A minibinder for a bacterial lipocalin-like domain-containing protein

The starting design is a 63-residue minibinder with four strands and one helix. It has no dependable modelled position on its target, a lipocalin-like domain-containing protein from bacteria. All structures and effects on binding described here are computed predictions, with no laboratory measurement behind them.

Target sequence: MRAANLYKWMQNGISLVGCSMTVPAEKVYGTYVASYPFGTETITLDRDGTFVQRVEIKQEDPVTVRGTWDFDAKESRANFYGALIVADGFDHLRGDWRTVTTGIVSLDVERHWFRVVMGSAATYPYIKQ

Starting binder sequence: MIKVIVIYLEKTIEINLYKVSDDGSEEEYIETIILPKGDKEGDEFLEKLKKYYKDEGYEVIDL

Predicted structure:
């Protein structure tokens, strides 16, 4: 399959997300946990547009960062400013998960059954507590 | 299967990750990472990410 055709198909998105439900903004606030074989990450999204991210990697000191977030209700997508990038499924990058302090991370927020999930297609999604 | 699309913009680099079905007919958005251009740590992260996915046999597209 050629990348250009696939990219165009992805931009029409509807067929890709047919099994998931968008999430209204009031359901997005809260604490999310991602569980990795190598550790745990917690992100708490506050109504004032701030977040707190705590990353606990086995045999390392925990790291806590704070930043801002916003939510695109049309795409049901959270955008994080100042978040640490913890490898999603690329285990070989564990040692480089520290600091992209000027990076932006975007993830879809979806409802799956009785759960709100951020980054549902990821190997280690964020599950709202 | 993972597909990585790297877009080089004026001041930023946009990395988009998709989960692709085995036959390529279905793709699911995973994550977007936006890095500033000219940042040493960001450039090193991008190079390691691209190498990792290429070594695993996944498609990495630079736009």
């Amino acid at each position: 399959m050629r990348a250009a055709n696939l990219y165009k198909w992805m931009q029409n998105g509807i067929s890709l997300v047919g099994c998931s439900m968008t999430v209204p903004a009031e359901k997005v606030y809260g604490t999310y946990v991602a569980s990795y074989p190598f550790g745990t990450e917690t992100i708490t999204l506050d109504r004032d547009g701030t977040f707190v991210q705590r990353v606990e990697i086995k045999q390392e000191d925990p790291v806590t960062v704070r930043g801002t977030w916003d939510f695109d209700a049309k795409e049901s997508r959270a955008n994080f400013y100042g978040a640490l990038i913890v490898a999603d499924g690329f285990d070989h990058l564990r040692g480089d998960w520290r600091t992209v302090t000027t990076g932006i991370v975007s993830l879809d927020v979806e409802r799956h059954w009785f759960r709100v999930v951020m980054g549902s297609a990821a190997t280690y999604p964020y599950i709202k507590q | 299967m993972i597909k990585v699309i790297v877009i080089y913009l004026e001041k930023t680099i946009e990395i988009n990750l998709y989960k692709v079905s085995d036959d390529g007919s279905e793709e699911e958005y995973i994550e977007t990472i936006i890095l500033p251009k000219g940042d040493k740590e960001g450039d090193e992260f991008l190079e390691k990410l691209k190498k990792y996915y290429k070594d695993e046999g996944y498609e990495v597209i630079d736009l």

Problem 1. The first step gives the binder aspartate in place of Glu31, on its third strand, and alanine in place of Tyr53, on its helix. Without a settled pose, neither original residue has identifiable partners. How does the design fare?

Solution. Computed binding goes down, and the starting design stays. The binder's position remains uncertain, so contacts offer no explanation.

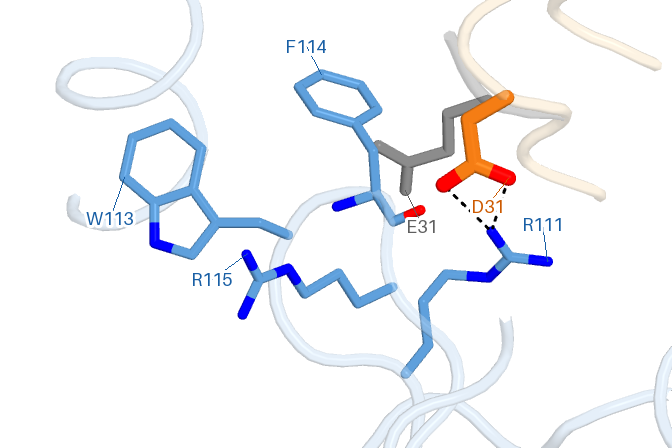
Aspartate in place of Glu31 near target Arg111, Trp113, Phe114 and Arg115, with the old binder overlaid on the new pose, the old side chain gray, the new one orange and target residues blue. Only one of the repeated predictions is pictured each time, with dashes for its possible hydrogen bonds; the discussion ignores those that don't recur across predictions.

Problem 2. The helix takes leucine in place of Phe45 and arginine in place of Tyr52. Neither aromatic residue has known contacts in the starting design. What follows?

Solution. The pair is predicted to be damaging and is dropped. No reliable pose emerges to show whether either lost ring is responsible.

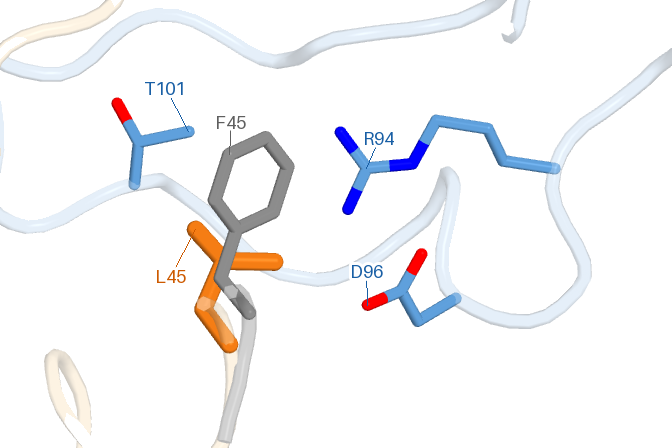
Leucine in place of Phe45, overlaid in the new pose beside target Arg94, Asp96 and Thr101.

Problem 3. What happens with aspartate in place of both Glu27, on the third strand, and Tyr53, on the helix, neither of which has established partners?

Solution. The modelled interaction gets weaker, so neither mutation is kept. One acid is shortened and another replaces a ring, but the placement is too doubtful to interpret.

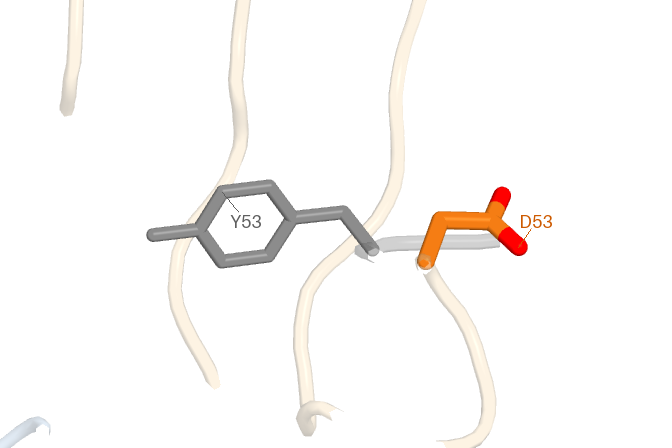
Aspartate in place of Tyr53, overlaid in the new pose, with no target residue near enough to draw.

Problem 4. Arginine in place of Glu59 reverses a charge at a binder loop position with no assignable contacts. Does it matter?

Solution. Predicted binding is about the same, and the starting design stands. Arg59 makes no lasting contact with the target, which may be why its charge counts for little.

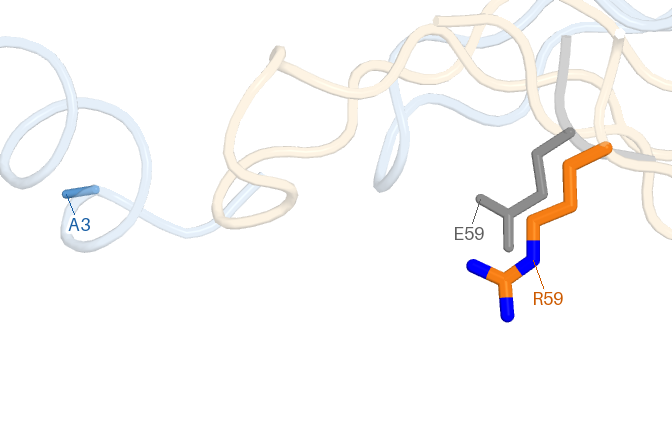
Arginine in place of Glu59, shown with target Ala3.

Problem 5. This step puts tryptophan in place of Gly24, in a loop, and isoleucine in place of Tyr53, on the helix. What the originals touch is unknown. What is the effect?

Solution. Predicted binding is weaker, and both mutations are discarded. The pose is again unresolved, leaving the cause open.

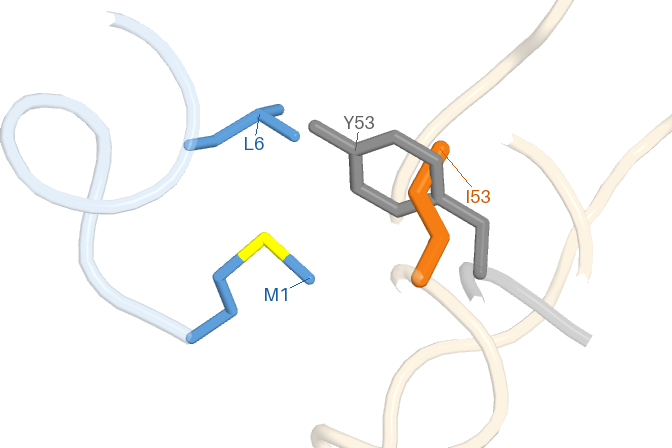
Isoleucine in place of Tyr53, overlaid in the new pose with target Met1 and Leu6.

Problem 6. The third strand receives only aspartate in place of Glu31, whose partners are undefined. How does a shorter acid perform?

Solution. Computed binding goes down, leaving the starting design ahead. This mutation is therefore unfavorable even without its companion from step 1, although there is no trustworthy pose to say why.

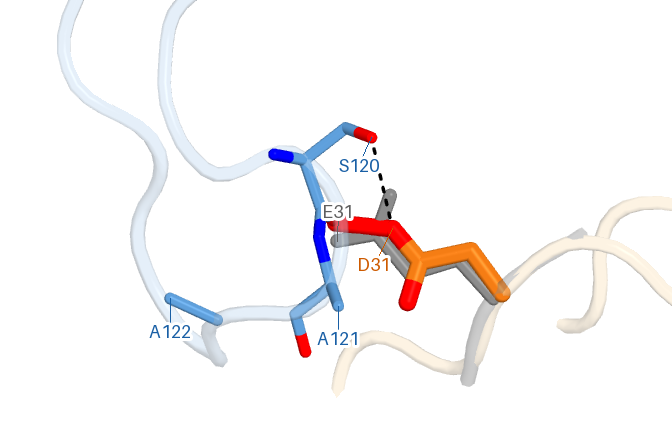
Aspartate in place of Glu31, overlaid in the new pose near target Ser120, Ala121 and Ala122.

Problem 7. The binder gets histidine in place of Lys3, on the first strand, and phenylalanine in place of Leu35, on the third. Neither original has a defined contact. What results?

Solution. The pair is predicted to be tolerated, with no clear gain, and is not carried forward. Phe35 rests against target Thr102 and Gly103, while His3 finds no consistent partner. That packing apparently adds little.

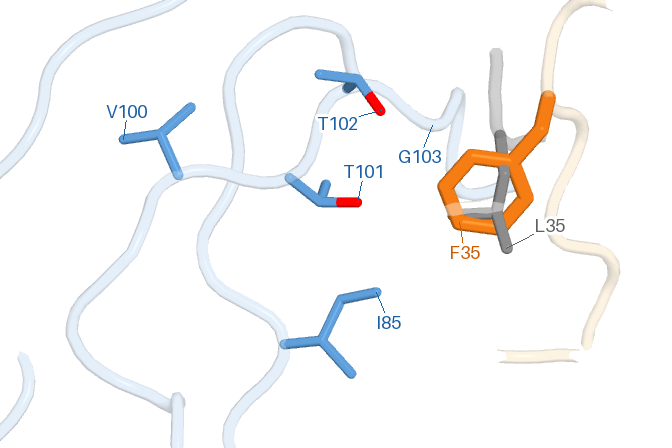
Phenylalanine in place of Leu35, with target Ile85 and Val100 through Gly103.

Problem 8. The third strand takes arginine in place of Tyr29 and threonine in place of Ile34, both previously without assignable contacts. How does the model respond?

Solution. The modelled interface improves greatly, making this the best design so far. Arg29 forms a salt bridge with target Asp108 and lies against target Arg77, despite their shared positive charge. The backbone of Thr34 hydrogen bonds to that of target Ile104, as in paired strands. The salt bridge plausibly helps hold the strand in register, though this step alone cannot divide the credit.

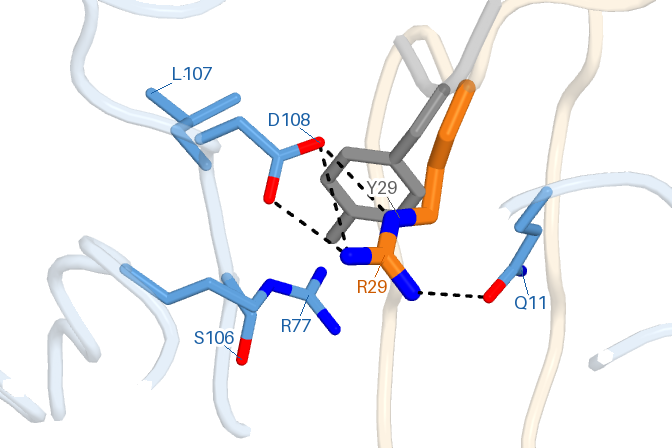
Arginine in place of Tyr29, with target Arg77, Ser106, Leu107 and Asp108.

Problem 9. On the same strand come aspartate in place of Glu27, which has no regular partner, and proline in place of Glu28, which grazes target Ala121. What changes?

Solution. Computed binding holds roughly level, and the step 8 design is retained. Pro28 nestles against target Ala121, and Asp27 stays unengaged. Any benefit from the proline ring may be offset by its poor fit to strand geometry.

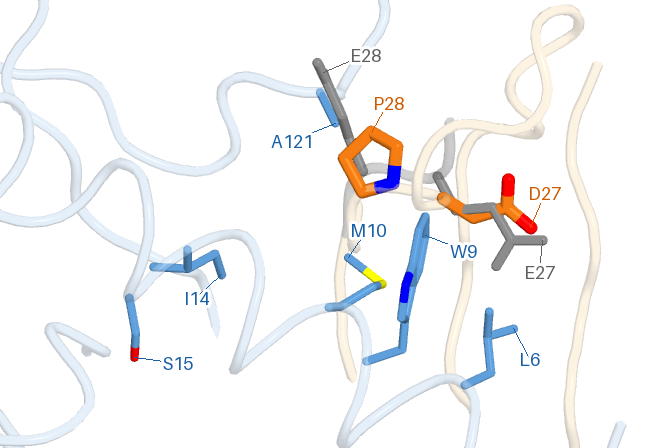
Aspartate in place of Glu27 and proline in place of Glu28, with target residues including Trp9, Met10 and Ala121.

Problem 10. Consider aspartate in place of Glu26, a loop residue without stable target contacts, and leucine in place of Ile30, which sits on the third strand against target Ala121 and Ala122. What do they do?

Solution. The modelled interface deteriorates, and the pair is rejected. Leu30 meets the same alanines and Asp26 remains free, but the binder shifts: its Lys19 leaves target Ala121, and its Phe45 leaves target Ile85. Altered branching at position 30 could cause this, although neither mutation is tested alone.

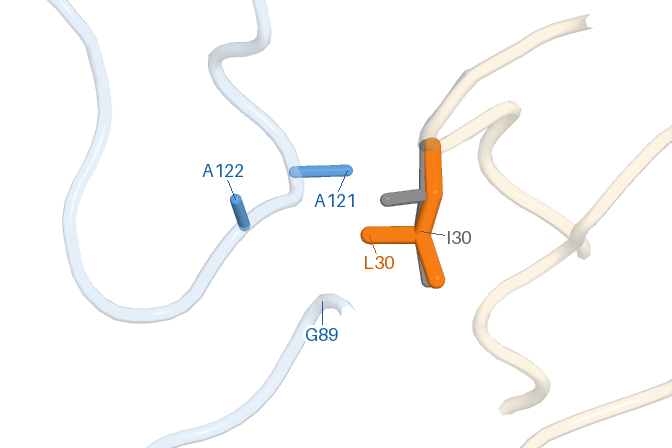
Leucine in place of Ile30, overlaid in the new pose by target Gly89, Ala121 and Ala122.

Problem 11. Binder Arg29 pairs with target Asp108 and lies beside target Arg77. What comes of tyrosine in place of Arg29, with Thr34 retained?

Solution. Predicted binding is far weaker, so arginine stays. Tyrosine leans on target Arg77 and Asp108 and hydrogen bonds to the backbone of target Ser106, but it cannot form the salt bridge. Binder Thr32 also loses its hydrogen bond to target Arg77, and binder Asp39 parts from target Thr102. This reversal isolates Arg29 as a major contributor, probably because attraction to the acid outweighs the nearby like charge.

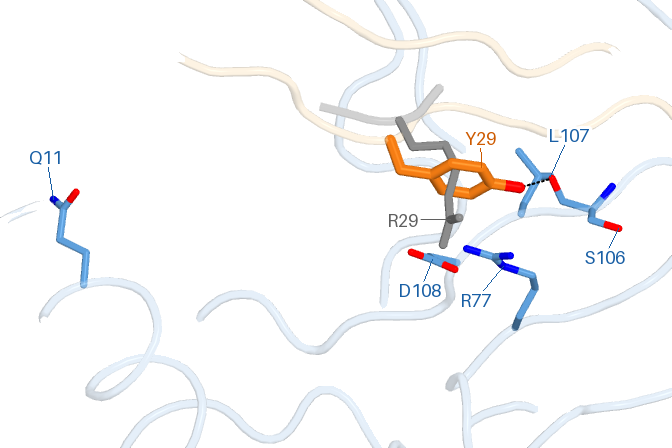
Tyrosine in place of Arg29, beside target Arg77, Ser106 and Asp108.

Problem 12. This step puts tryptophan in place of Arg29, the partner of target Asp108, and phenylalanine in place of Leu63, a fourth-strand residue with no persistent contact. How do the rings fare?

Solution. Together they are predicted to be damaging, and neither is adopted. Trp29 covers target Arg77 and Ser106 through Asp108, while Phe63 reaches target Ala3 and Tyr7. The binder moves, pressing its Glu28 onto target Ala121 but losing the same Thr32 and Asp39 contacts as in step 11. Aromatic packing again seems a poor substitute for the charge pair.

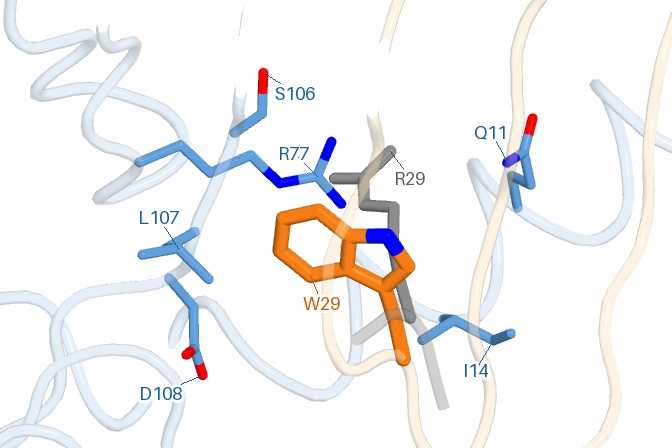
Tryptophan in place of Arg29, with target residues including Arg77, Ser106, Leu107 and Asp108.

Problem 13. The binder takes methionine in place of Glu31, which lies against target Leu107, and arginine in place of Glu56, a helix residue with no steady partner. What is the outcome?

Solution. Computed binding goes up, and both mutations join the best design so far. In an adjusted pose, Met31 contacts target Ile85 as well as Leu107, while Arg56 stays off the interface. A flexible nonpolar chain probably suits this greasy patch better than an acid does, but a contribution from Arg56 cannot be excluded.

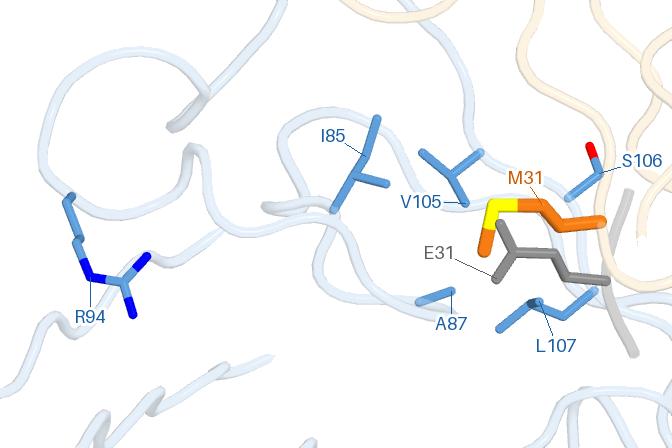
Methionine in place of Glu31, with target residues including Ile85, Val105 and Leu107.

Problem 14. On the binder's helix, Phe45 sits against target Ile85, Trp97 and Val100, while Tyr53 brushes target Ala87 and Asp88. What happens with serine in place of Phe45 and arginine in place of Tyr53?

Solution. The modelled interaction gets much weaker, and the step 13 design stays. Arg53 forms a salt bridge with target Asp88, but Ser45 only skims target Thr102. As the pose changes, binder Ile30 gains target Phe90, while binder Pro36, Glu41 and Leu49 lose target Thr102, Val100 and Trp97, respectively. Removing the ring from a hydrophobic cluster is the likeliest cause, though the mutations are not separated.

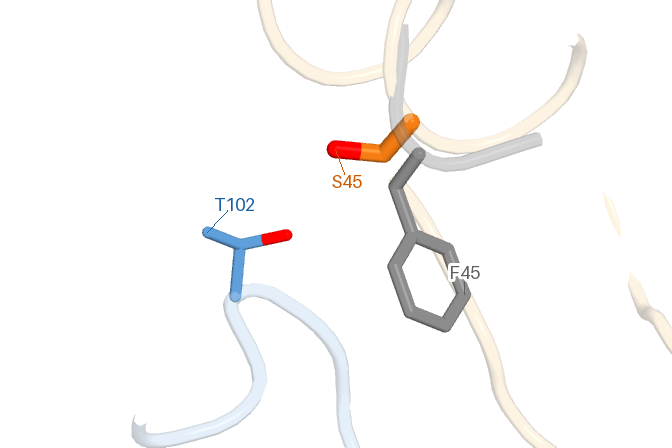
Serine in place of Phe45, overlaid in the new pose near target Thr102.

Problem 15. Binder Glu28 makes only glancing contact with target Ala121. What does serine in place of Glu28 do?

Solution. It is predicted to be tolerated but brings no advance, so it is left out. Ser28 touches the alanine just as lightly, and binder Leu49 slips off target Trp97. The charge at position 28 appears dispensable in this design.

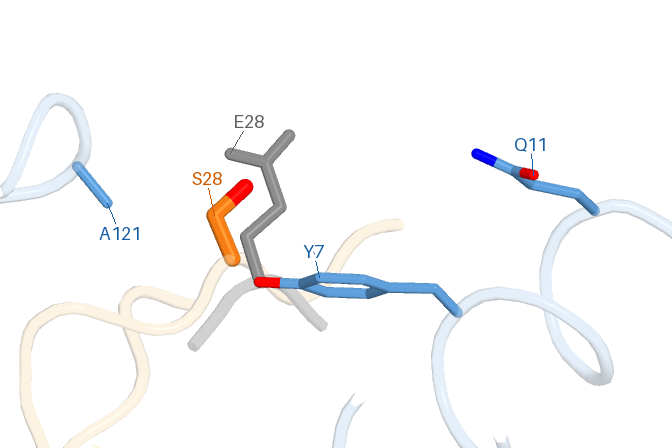
Serine in place of Glu28, with target Tyr7, Gln11 and Ala121.

Problem 16. Aspartate in place of Glu28, at the edge of target Ala121, accompanies valine in place of Lys48, a helix residue resting on target Trp97. How does this compare?

Solution. Predicted binding is essentially unchanged, and the pair is set aside. Asp28 still just reaches the alanine, Val48 has no stable contact, and the binder shifts so that its Glu41 leaves target Val100. The lost contacts seem to be peripheral.

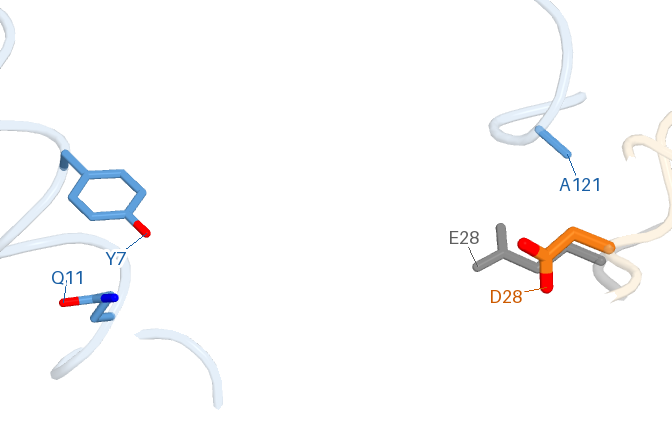
Aspartate in place of Glu28, with target Tyr7, Gln11 and Ala121.

Problem 17. On the binder's second strand, Lys19 lies against target Ala121. What is the effect of tryptophan in place of Lys19?

Solution. The mutation is predicted to be advantageous and is kept. Trp19 settles against target Phe90, Ala122 and Thr123. Binder Ile2 gains target Asp88 and binder Phe45 gains target Thr99, although binder Met31 loses target Leu107. The broad indole ring probably fits against these target loops better than a slender, charged lysine.

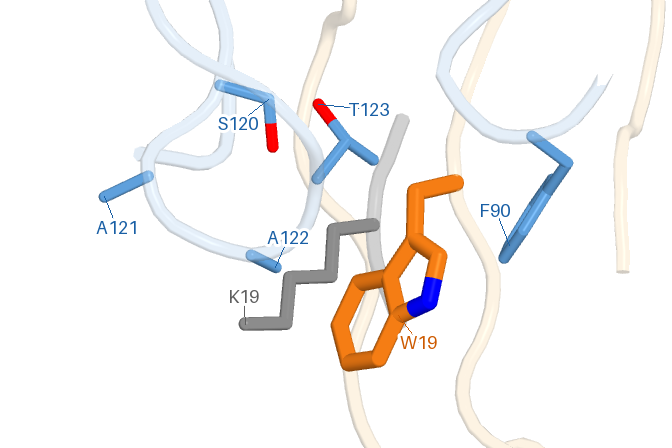
Tryptophan in place of Lys19, with target Phe90 and Ser120 through Thr123.

The step 17 design is the best overall, with a confidently modelled interface and far stronger predicted binding than the start. It carries Trp19, Arg29, Met31, Thr34 and Arg56.

Final binder sequence: MIKVIVIYLEKTIEINLYWVSDDGSEEERIMTITLPKGDKEGDEFLEKLKKYYKDRGYEVIDL

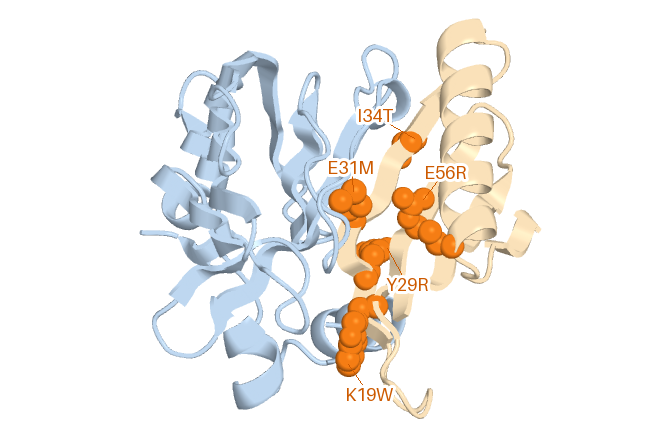
The whole final complex, with the target pale blue, the binder pale orange and side chains that differ from the start as orange spheres.

The predictions favor a binder whose third strand pairs with a target strand, through backbone hydrogen bonds from binder Thr32 and Thr34 to target Ser106 and Ile104. The best-supported side chains are arginine at binder position 29, facing target Asp108, and tryptophan at 19, against target Phe90, Ala122 and Thr123. Nonpolar residues at binder positions 31 and 33 appear to suit target Ile85. On the helix, the models favor a large hydrophobic ring at 45, among target Ile85, Trp97 and Val100. Binder Leu49 and Tyr52 also cover that tryptophan, and binder Tyr53 hydrogen bonds to target Asp88.

The predictions disfavor aromatic replacements for binder Arg29 and, in the starting design, aspartate at 31. With less certainty, since the evidence comes from paired mutations, they also argue against shrinking binder Phe45 or replacing binder Ile30 or Tyr53. Binder position 28 accepts several side chains without computed benefit, and added contacts tend to bring no predicted gain when the central salt bridge or hydrophobic packing is given up.